# Side-chain substitutions in a minibinder against Enterococcus DhaM

A binder for this site on DhaM, the phosphoryl donor subunit of Enterococcus dihydroxyacetone kinase, has to reconcile two kinds of chemistry. The target's helices expose methionine, valine and phenylalanine side chains among polar and charged groups, so nonpolar surface must be covered without leaving those groups buried and unpaired.

Target sequence: MNGILLVSHSKKITDGLKEMIEEMIGTDSKASIYSLGGMEDGRLGTSATKILDGIQECKDFRNIFIFCDIGSAVLSAEVAIEMASEELLKKIMLIDAPLVEGAFTVSVQASVMNSKEDILKDILSYY

Starting binder sequence: MTRLERAQADLRDAESQHRNAVKVAARVDREMGHSSEFGRRLLRQAQNLAVLMGFELRRARRRLREAQ

Predicted complex (target, then binder):
Amino acid sequence: MNGILLVSHSKKITDGLKEMIEEMIGTDSKASIYSLGGMEDGRLGTSATKILDGIQECKDFRNIFIFCDIGSAVLSAEVAIEMASEELLKKIMLIDAPLVEGAFTVSVQASVMNSKEDILKDILSYY
Amino acid sequence: MTRLERAQADLRDAESQHRNAVKVAARVDREMGHSSEFGRRLLRQAQNLAVLMGFELRRARRRLREAQ
């Protein structure tokens, strides 16, 4: 299993993106999509704690890929990664790509494949 | 697990992977359109993945025949 973690100031953005990706990759996917935008209560903002909880839900997954829309979302993701256990850090990749394009690109590969190198091959070619 | 049982399990996995890759390519074709550079790249990526999984499926079928 691969975790695809979506981070934005808006929960509505990450909910919509999750829905679009799940429609594309289907139900027999090796990728699980997590909408982690907004605060815990759904207000605009980012929460390192919410992102960390998403990381913890993926503790038994092979890879965890994190995508952010803008700079302050990246900072919250970085804080969450620093709070994660050392064993989880080996699985976490914060992807330097646009949120929408990056999440679609990686999700296609991650829906079928397990190898980090194979999954990230196309993202490295374009971003 | 025996050699035959492993070959059977590998074939089931390869069948599932190939089926999923083909479905993903079809959905990308339908939903991402052909008018944007990103949509065309994603479609090519999904199609290439389906081709790769097709090769893996043929390999798994050959290995099962050899195990029988």

The 68-residue binder engaged the site with two helices. Its first lay against target Met24, Ile25, Val108 and Val112, while its second ran along the target surface from Glu101 to Met113 and reached Tyr126. All structures were predicted, and every binding outcome was computed from them rather than measured. Each round started from the best design so far and was compared with it.

## Round 1: E31D and L49I

The predicted result of E31D with L49I was a setback. In the binder's loop, Asp31 remained near target Glu23, preserving the like-charge pairing. On the second helix, Ile49 kept leucine's contacts with target Val108, Gln109 and Val112 but lost Met113. Binder Val24 also lost target Val108, and binder Gln45 its hydrogen bond to target Gln109. Isoleucine's branching near the backbone may have disturbed the fit, although neither substitution was tested alone.

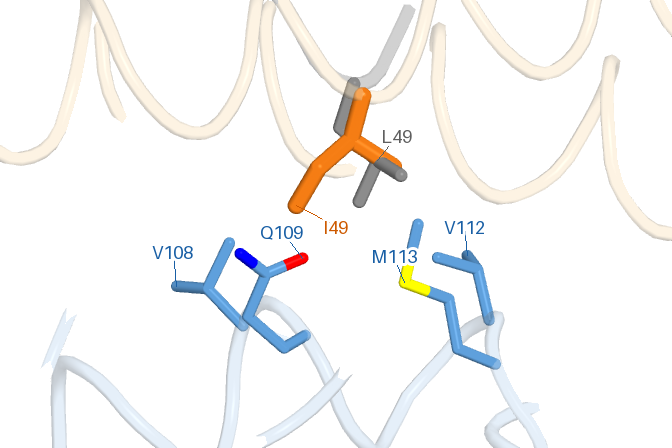
L49I beside target Val108, Gln109, Val112 and Met113, with the old side chain gray, the new one orange and target residues blue. Throughout, dashed lines are the polar contacts of just the one model drawn; the description keeps to bonds found in a majority of the models.

## Round 2: R27E and L49A

Predicted binding after R27E and L49A was far weaker, and the binder could not be placed reliably. On its first helix, Arg27 had hydrogen-bonded to the backbone of target Met24 and Ile25, a donor role that glutamate cannot fill. Alanine at binder position 49 removed most of a side chain that had covered the target around Val112. Either loss could have contributed.

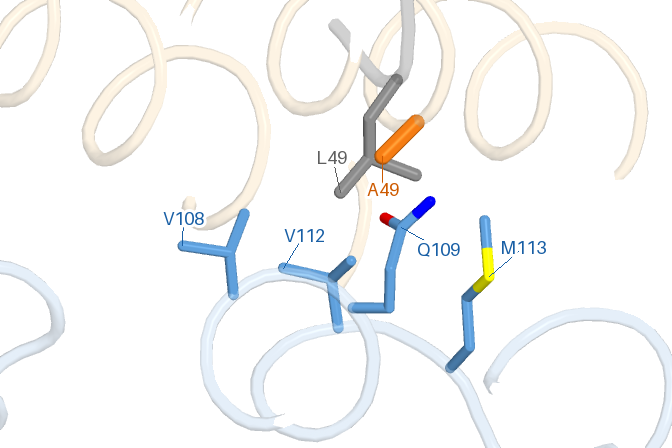
L49A with target Val108, Gln109, Val112 and Met113.

## Round 3: D13E and E31P

D13E and E31P made the binder engage the target better in the prediction. On the first helix, Asp13 had lacked a steady partner, whereas the longer Glu13 formed a salt bridge with target Lys30 and a hydrogen bond with Asn114. In the loop, Pro31 replaced an acid near target Glu23 with a nonpolar ring against target Met20, Met24 and Phe104.

Binder Ala21 also gained contact with target Val112, while binder Gln45 lost its packing against target Gln109 but kept the hydrogen bond. Both the new charge pair and the relief of repulsion plausibly helped, and the two substitutions were carried forward.

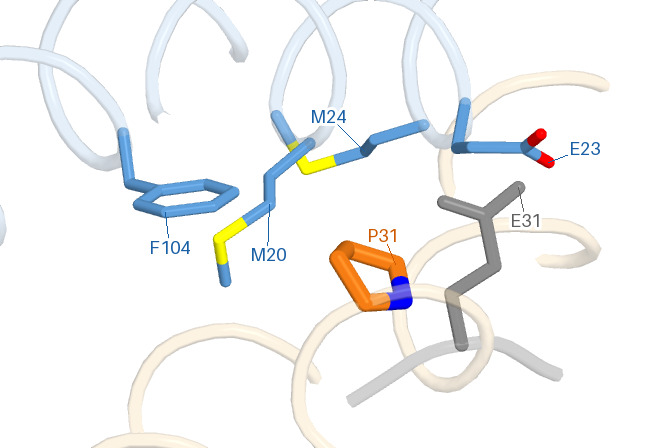
E31P with target Met20, Glu23, Met24 and Phe104, the old binder laid onto the new pose.

## Round 4: L42E and Q45T

L42E with Q45T amounted to a large predicted setback, leaving no dependable binding arrangement. On the binder's second helix, Leu42 had rested against target Phe104 and Val108, where burying a carboxylate would probably be costly. Binder Gln45 had hydrogen-bonded to target Gln109 and the Thr105 backbone, partners that the shorter threonine might not reach.

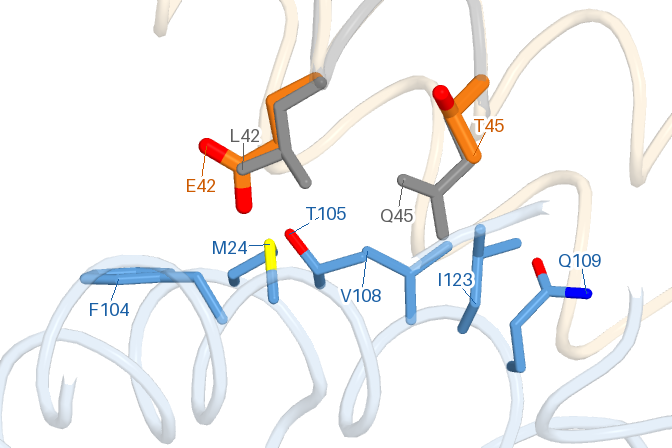
Q45T and L42E laid onto the earlier pose, near target Phe104, Thr105, Val108 and Gln109.

## Round 5: V24A and F38I

Modelled binding after V24A and F38I was much weaker. Binder Val24, on the first helix, had touched target Ile25 and Val108, and binder Phe38, on the second, had lain against target Glu101 and Phe104. The variant's position was unresolved, but trimming the valine and removing the aromatic ring presumably reduced nonpolar coverage on both helices.

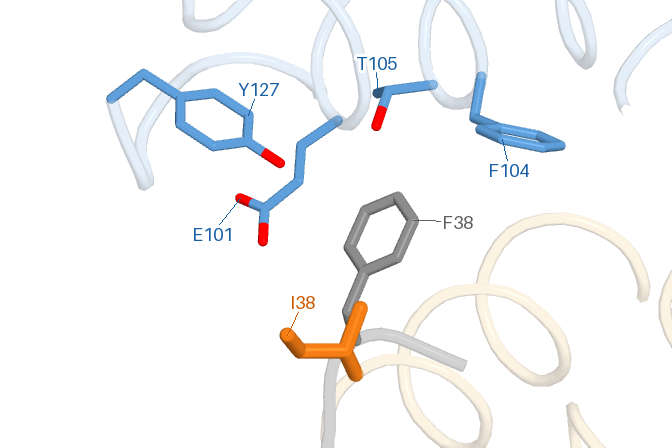
F38I laid onto the earlier pose, near target Glu101, Phe104, Thr105 and Tyr127.

## Round 6: A21T and L42A

With A21T and L42A, the design was expected to bind far worse, and no trustworthy complex emerged. Threonine may have crowded the spot where Ala21, on the binder's first helix, met target Val112. Alanine at binder position 42 may instead have left a gap over target Phe104 and Val108, which leucine had covered.

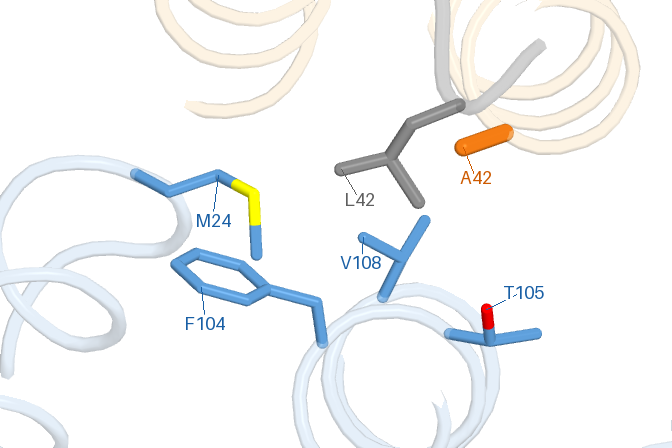
L42A with target Met24, Phe104, Thr105 and Val108.

## Round 7: E13D and Q17F

The computed outcome of E13D with Q17F was a large setback, with the binder's placement uncertain. Shortening binder Glu13 restored the aspartate that had earlier made no steady contact, probably sacrificing the links to target Lys30 and Asn114. One helical turn away, phenylalanine may have been too rigid and broad for the space Gln17 had occupied beside target Val112.

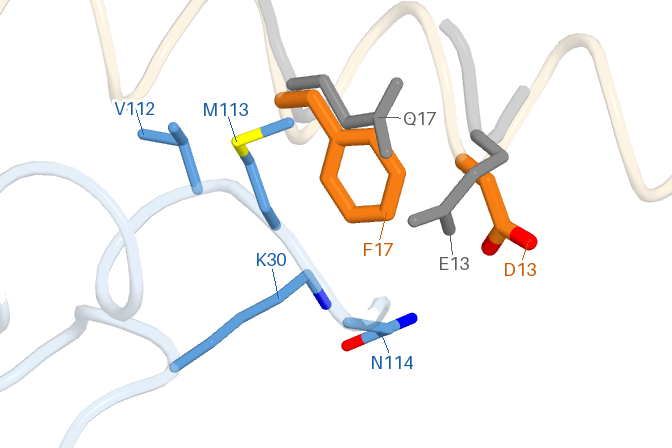
Q17F and E13D with target Lys30, Val112, Met113 and Asn114.

## Round 8: Q17R and N20D

Predicted binding after Q17R and N20D was about the same. Binder Arg17 still met target Val112 but brought a positive charge near Lys30. Binder Asp20, like the asparagine before it, only grazed target Ser111 and Val112. Elsewhere, binder Glu13 lost its hydrogen bond to target Asn114 and binder Ala21 left target Val112, while binder Gln45 gained target Asp122. These shifts may have offset one another, and the pair was not retained.

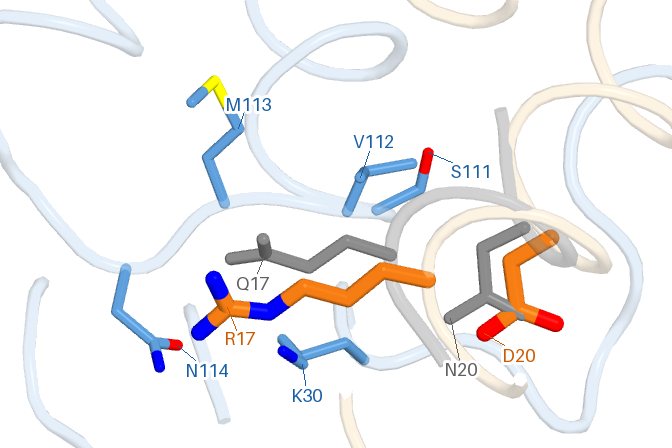
Q17R and N20D with target Lys30, Ser111, Val112 and Asn114.

## Round 9: N20R and V24E

N20R and V24E made the design a far poorer binder in the model, with no well-defined position on the target. Glutamate at binder position 24 put a charge where valine had met the nonpolar target residues Ile25 and Val108, a likely desolvation penalty. Arginine also added bulk and charge at the lightly engaged binder position 20, and its share could not be separated.

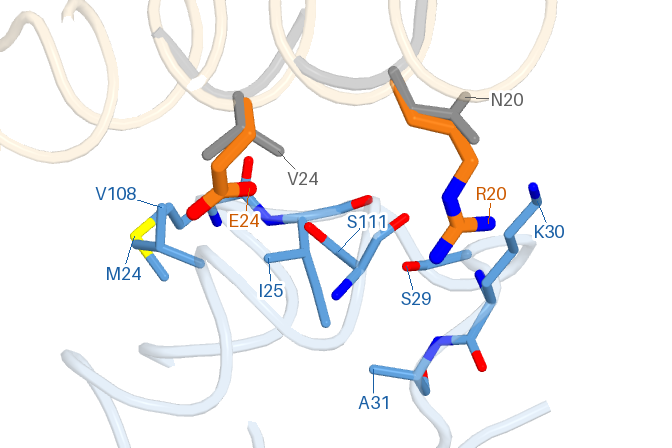
V24E and N20R laid onto the earlier pose, near target Met24, Ile25, Val108 and Ser111.

## Round 10: K23M and R27T

K23M with R27T was a large predicted setback. On the binder's first helix, Met23 gained a contact with target Ile25 where lysine had made no steady one, and Thr27 touched target Met24 as arginine had. These contacts did not explain the decline.

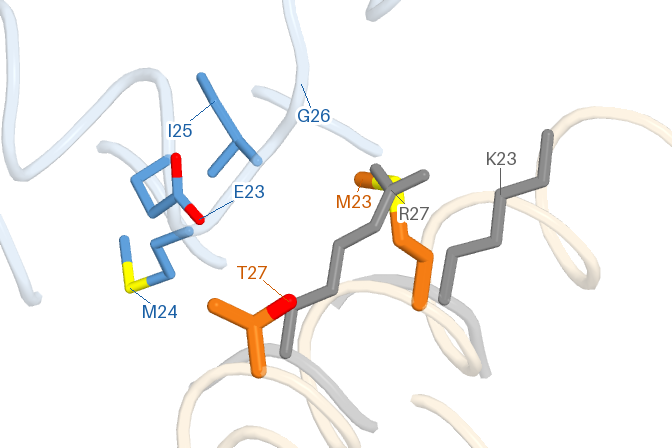
R27T and K23M with target Glu23, Met24, Ile25 and Gly26.

## Round 11: R27V and P31L

Computed binding after R27V and P31L was essentially unchanged. Binder Val27 kept the contact with target Met24, suggesting that a positive charge was dispensable there. In the loop, Leu31 touched target Glu23 in place of proline's partners Met20, Met24 and Phe104. Binder Glu13, Ala21 and Gln45 changed contacts just as in round 8. Both proline and leucine avoid an acid beside target Glu23, which may explain the tolerance. Neither substitution was kept.

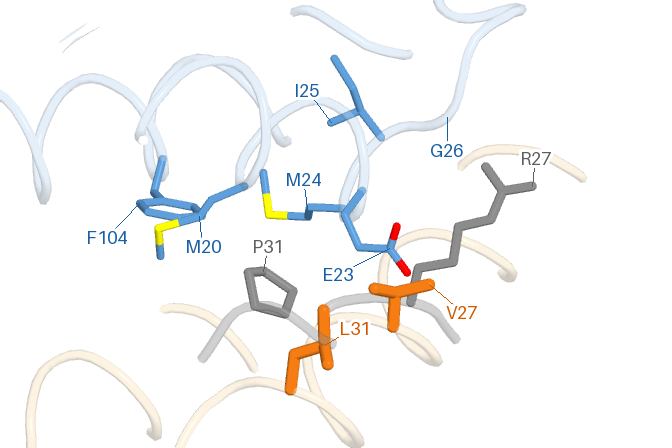
R27V and P31L with target Met20, Glu23, Met24 and Phe104.

## Round 12: R41W and L42Y

With R41W and L42Y, the binder was predicted to hold the target far less well, and its orientation was in doubt. Arg41, on its second helix, had contacted target Tyr126 and hydrogen-bonded to Tyr127, an arrangement that rigid tryptophan might not reproduce. Tyrosine at binder position 42 added width and a hydroxyl, possibly too much for the space beside target Phe104 and Val108.

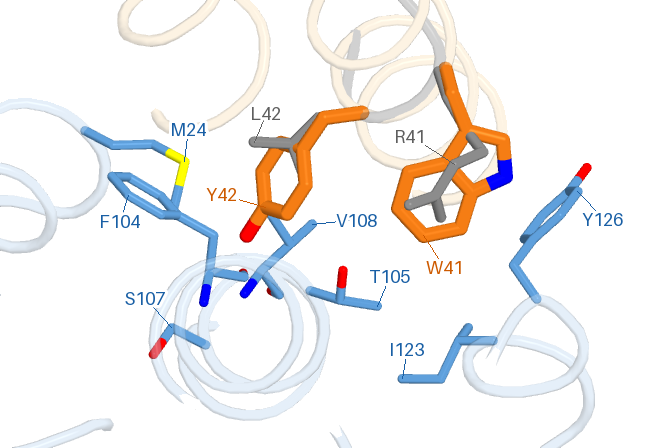
L42Y and R41W laid onto the earlier pose, near target Phe104, Thr105, Val108 and Tyr126.

## Round 13: N20Q and A46K

The modelled result of N20Q with A46K was a large setback, and no reliable interface formed. Binder Asn20 had only brushed target Ser111 and Val112, and glutamine lengthened it by one methylene. Ala46, on the binder's second helix, had sat just within reach of target Val108. Lysine there was the more drastic change and may have forced bulk and charge against nonpolar surface.

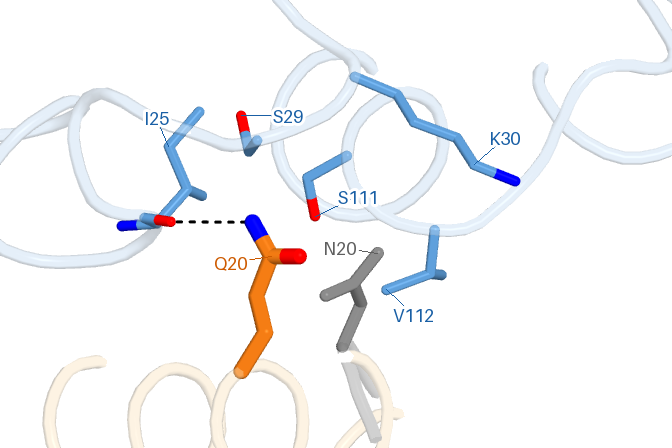
N20Q with target Ile25, Ser29, Lys30, Ser111 and Val112.

## Round 14: F38M and Q45N

Expected binding after F38M and Q45N was far weaker, with no convincing geometry for the complex. Methionine kept binder position 38 nonpolar but lacked the flat ring that had met target Glu101 and Phe104. Asparagine kept the amide at binder position 45 but shortened its reach, perhaps too much to bridge target Thr105 and Gln109.

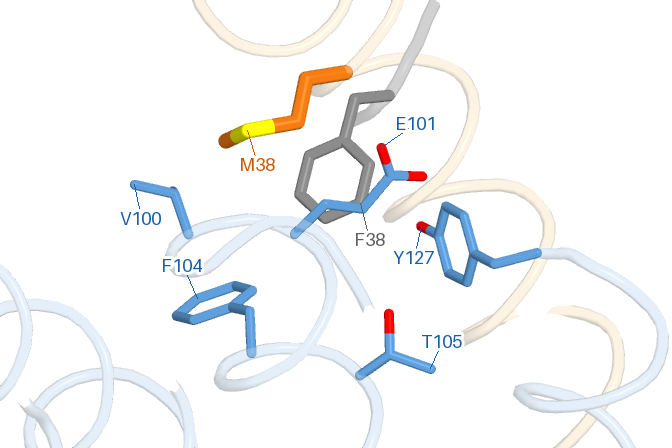
F38M with target Glu101, Phe104, Thr105 and Tyr127.

## Round 15: F38Y and Q45L

F38Y and Q45L made the design bind far worse in the prediction, which left its placement unsettled. Tyrosine preserved the ring at binder position 38 but added a hydroxyl that might not fit near target Glu101 and Phe104. Leucine at binder position 45 approximated glutamine's size but could supply neither hydrogen bond, to target Thr105 or Gln109.

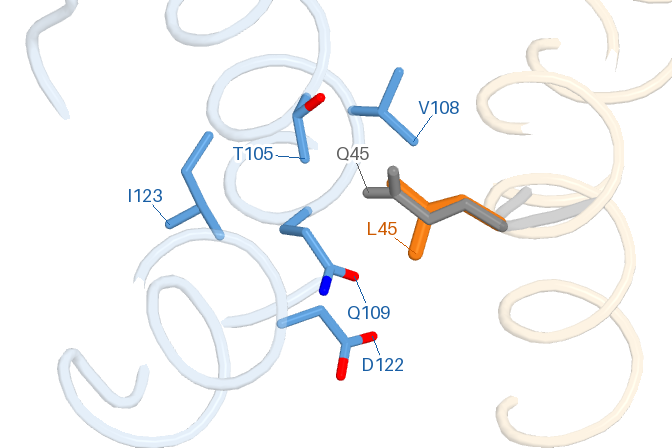
Q45L with target Thr105, Val108, Gln109 and Asp122.

## Round 16: N20Q and N48D

N20Q with N48D was a predicted improvement, and both were retained. Where binder Asn20 had made only marginal contact, Gln20 hydrogen-bonded to target Ser111 and the Ile25 backbone and fitted against Ser29, Ser111 and Val112. Position 48, on the binder's second helix, had no steady partner before or after, and binder Gln45 gained target Asp122.

The contacts pointed to glutamine's extra reach, although a contribution from binder Asp48 could not be excluded. The result also made A46K the likelier cause of the decline in round 13.

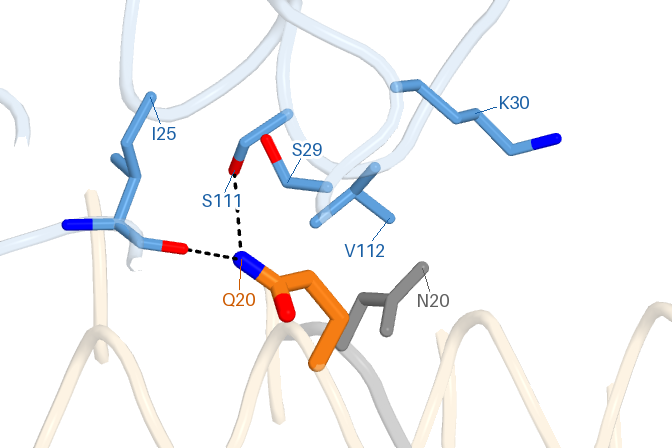
N20Q with target Ile25, Ser29, Lys30, Ser111 and Val112.

## The combined design: D13E, N20Q, E31P and N48D

The design from round 16 was the best overall. Its interface was modelled with confidence, and its predicted binding was far better than that of the starting design.

Final binder sequence: MTRLERAQADLREAESQHRQAVKVAARVDRPMGHSSEFGRRLLRQAQDLAVLMGFELRRARRRLREAQ

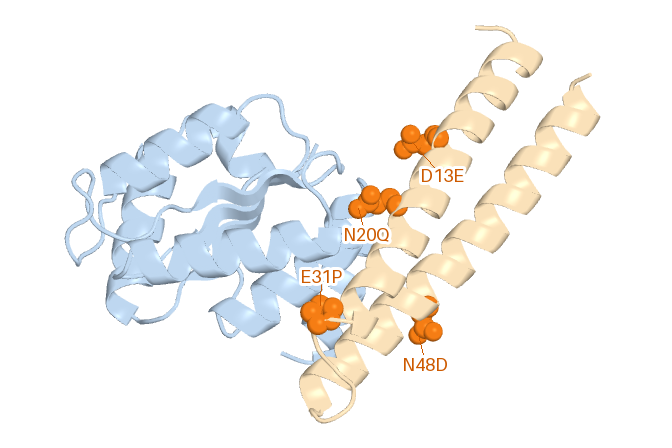
The whole final complex, with the target pale blue, the binder pale orange and the side chains that differ from the start as orange spheres.

## What the predictions favor at this site

The predictions favored a closely fitted nonpolar center. Binder Val24, Val28, Phe38 and Leu42 together covered target Met24, Ile25, Phe104 and Val108, while binder Ala21, Leu49 and Met53 gathered around target Val112.

They also favored polar side chains long enough to reach specific partners. Binder Gln45 bridged target Thr105 and Gln109, binder Gln20 bridged target Ile25 and Ser111, and binder Gln17 hydrogen-bonded to the backbone of target Val112. Charges were complementary at either end, with binder Glu13 paired to target Lys30 and binder Arg41 to target Glu101. At binder position 31, avoiding an acid near target Glu23 seemed more important than any particular packing, since leucine was tolerated and proline's contacts did not persist in the final model.

Because substitutions came in pairs, the lessons for single positions remained inferences. Within that limit, the predictions argued against charge at binder positions 24, 42 and 46, against shrinking or reshaping binder Val24, Phe38, Leu42 and Leu49, and against shortening binder Gln45 or removing its amide.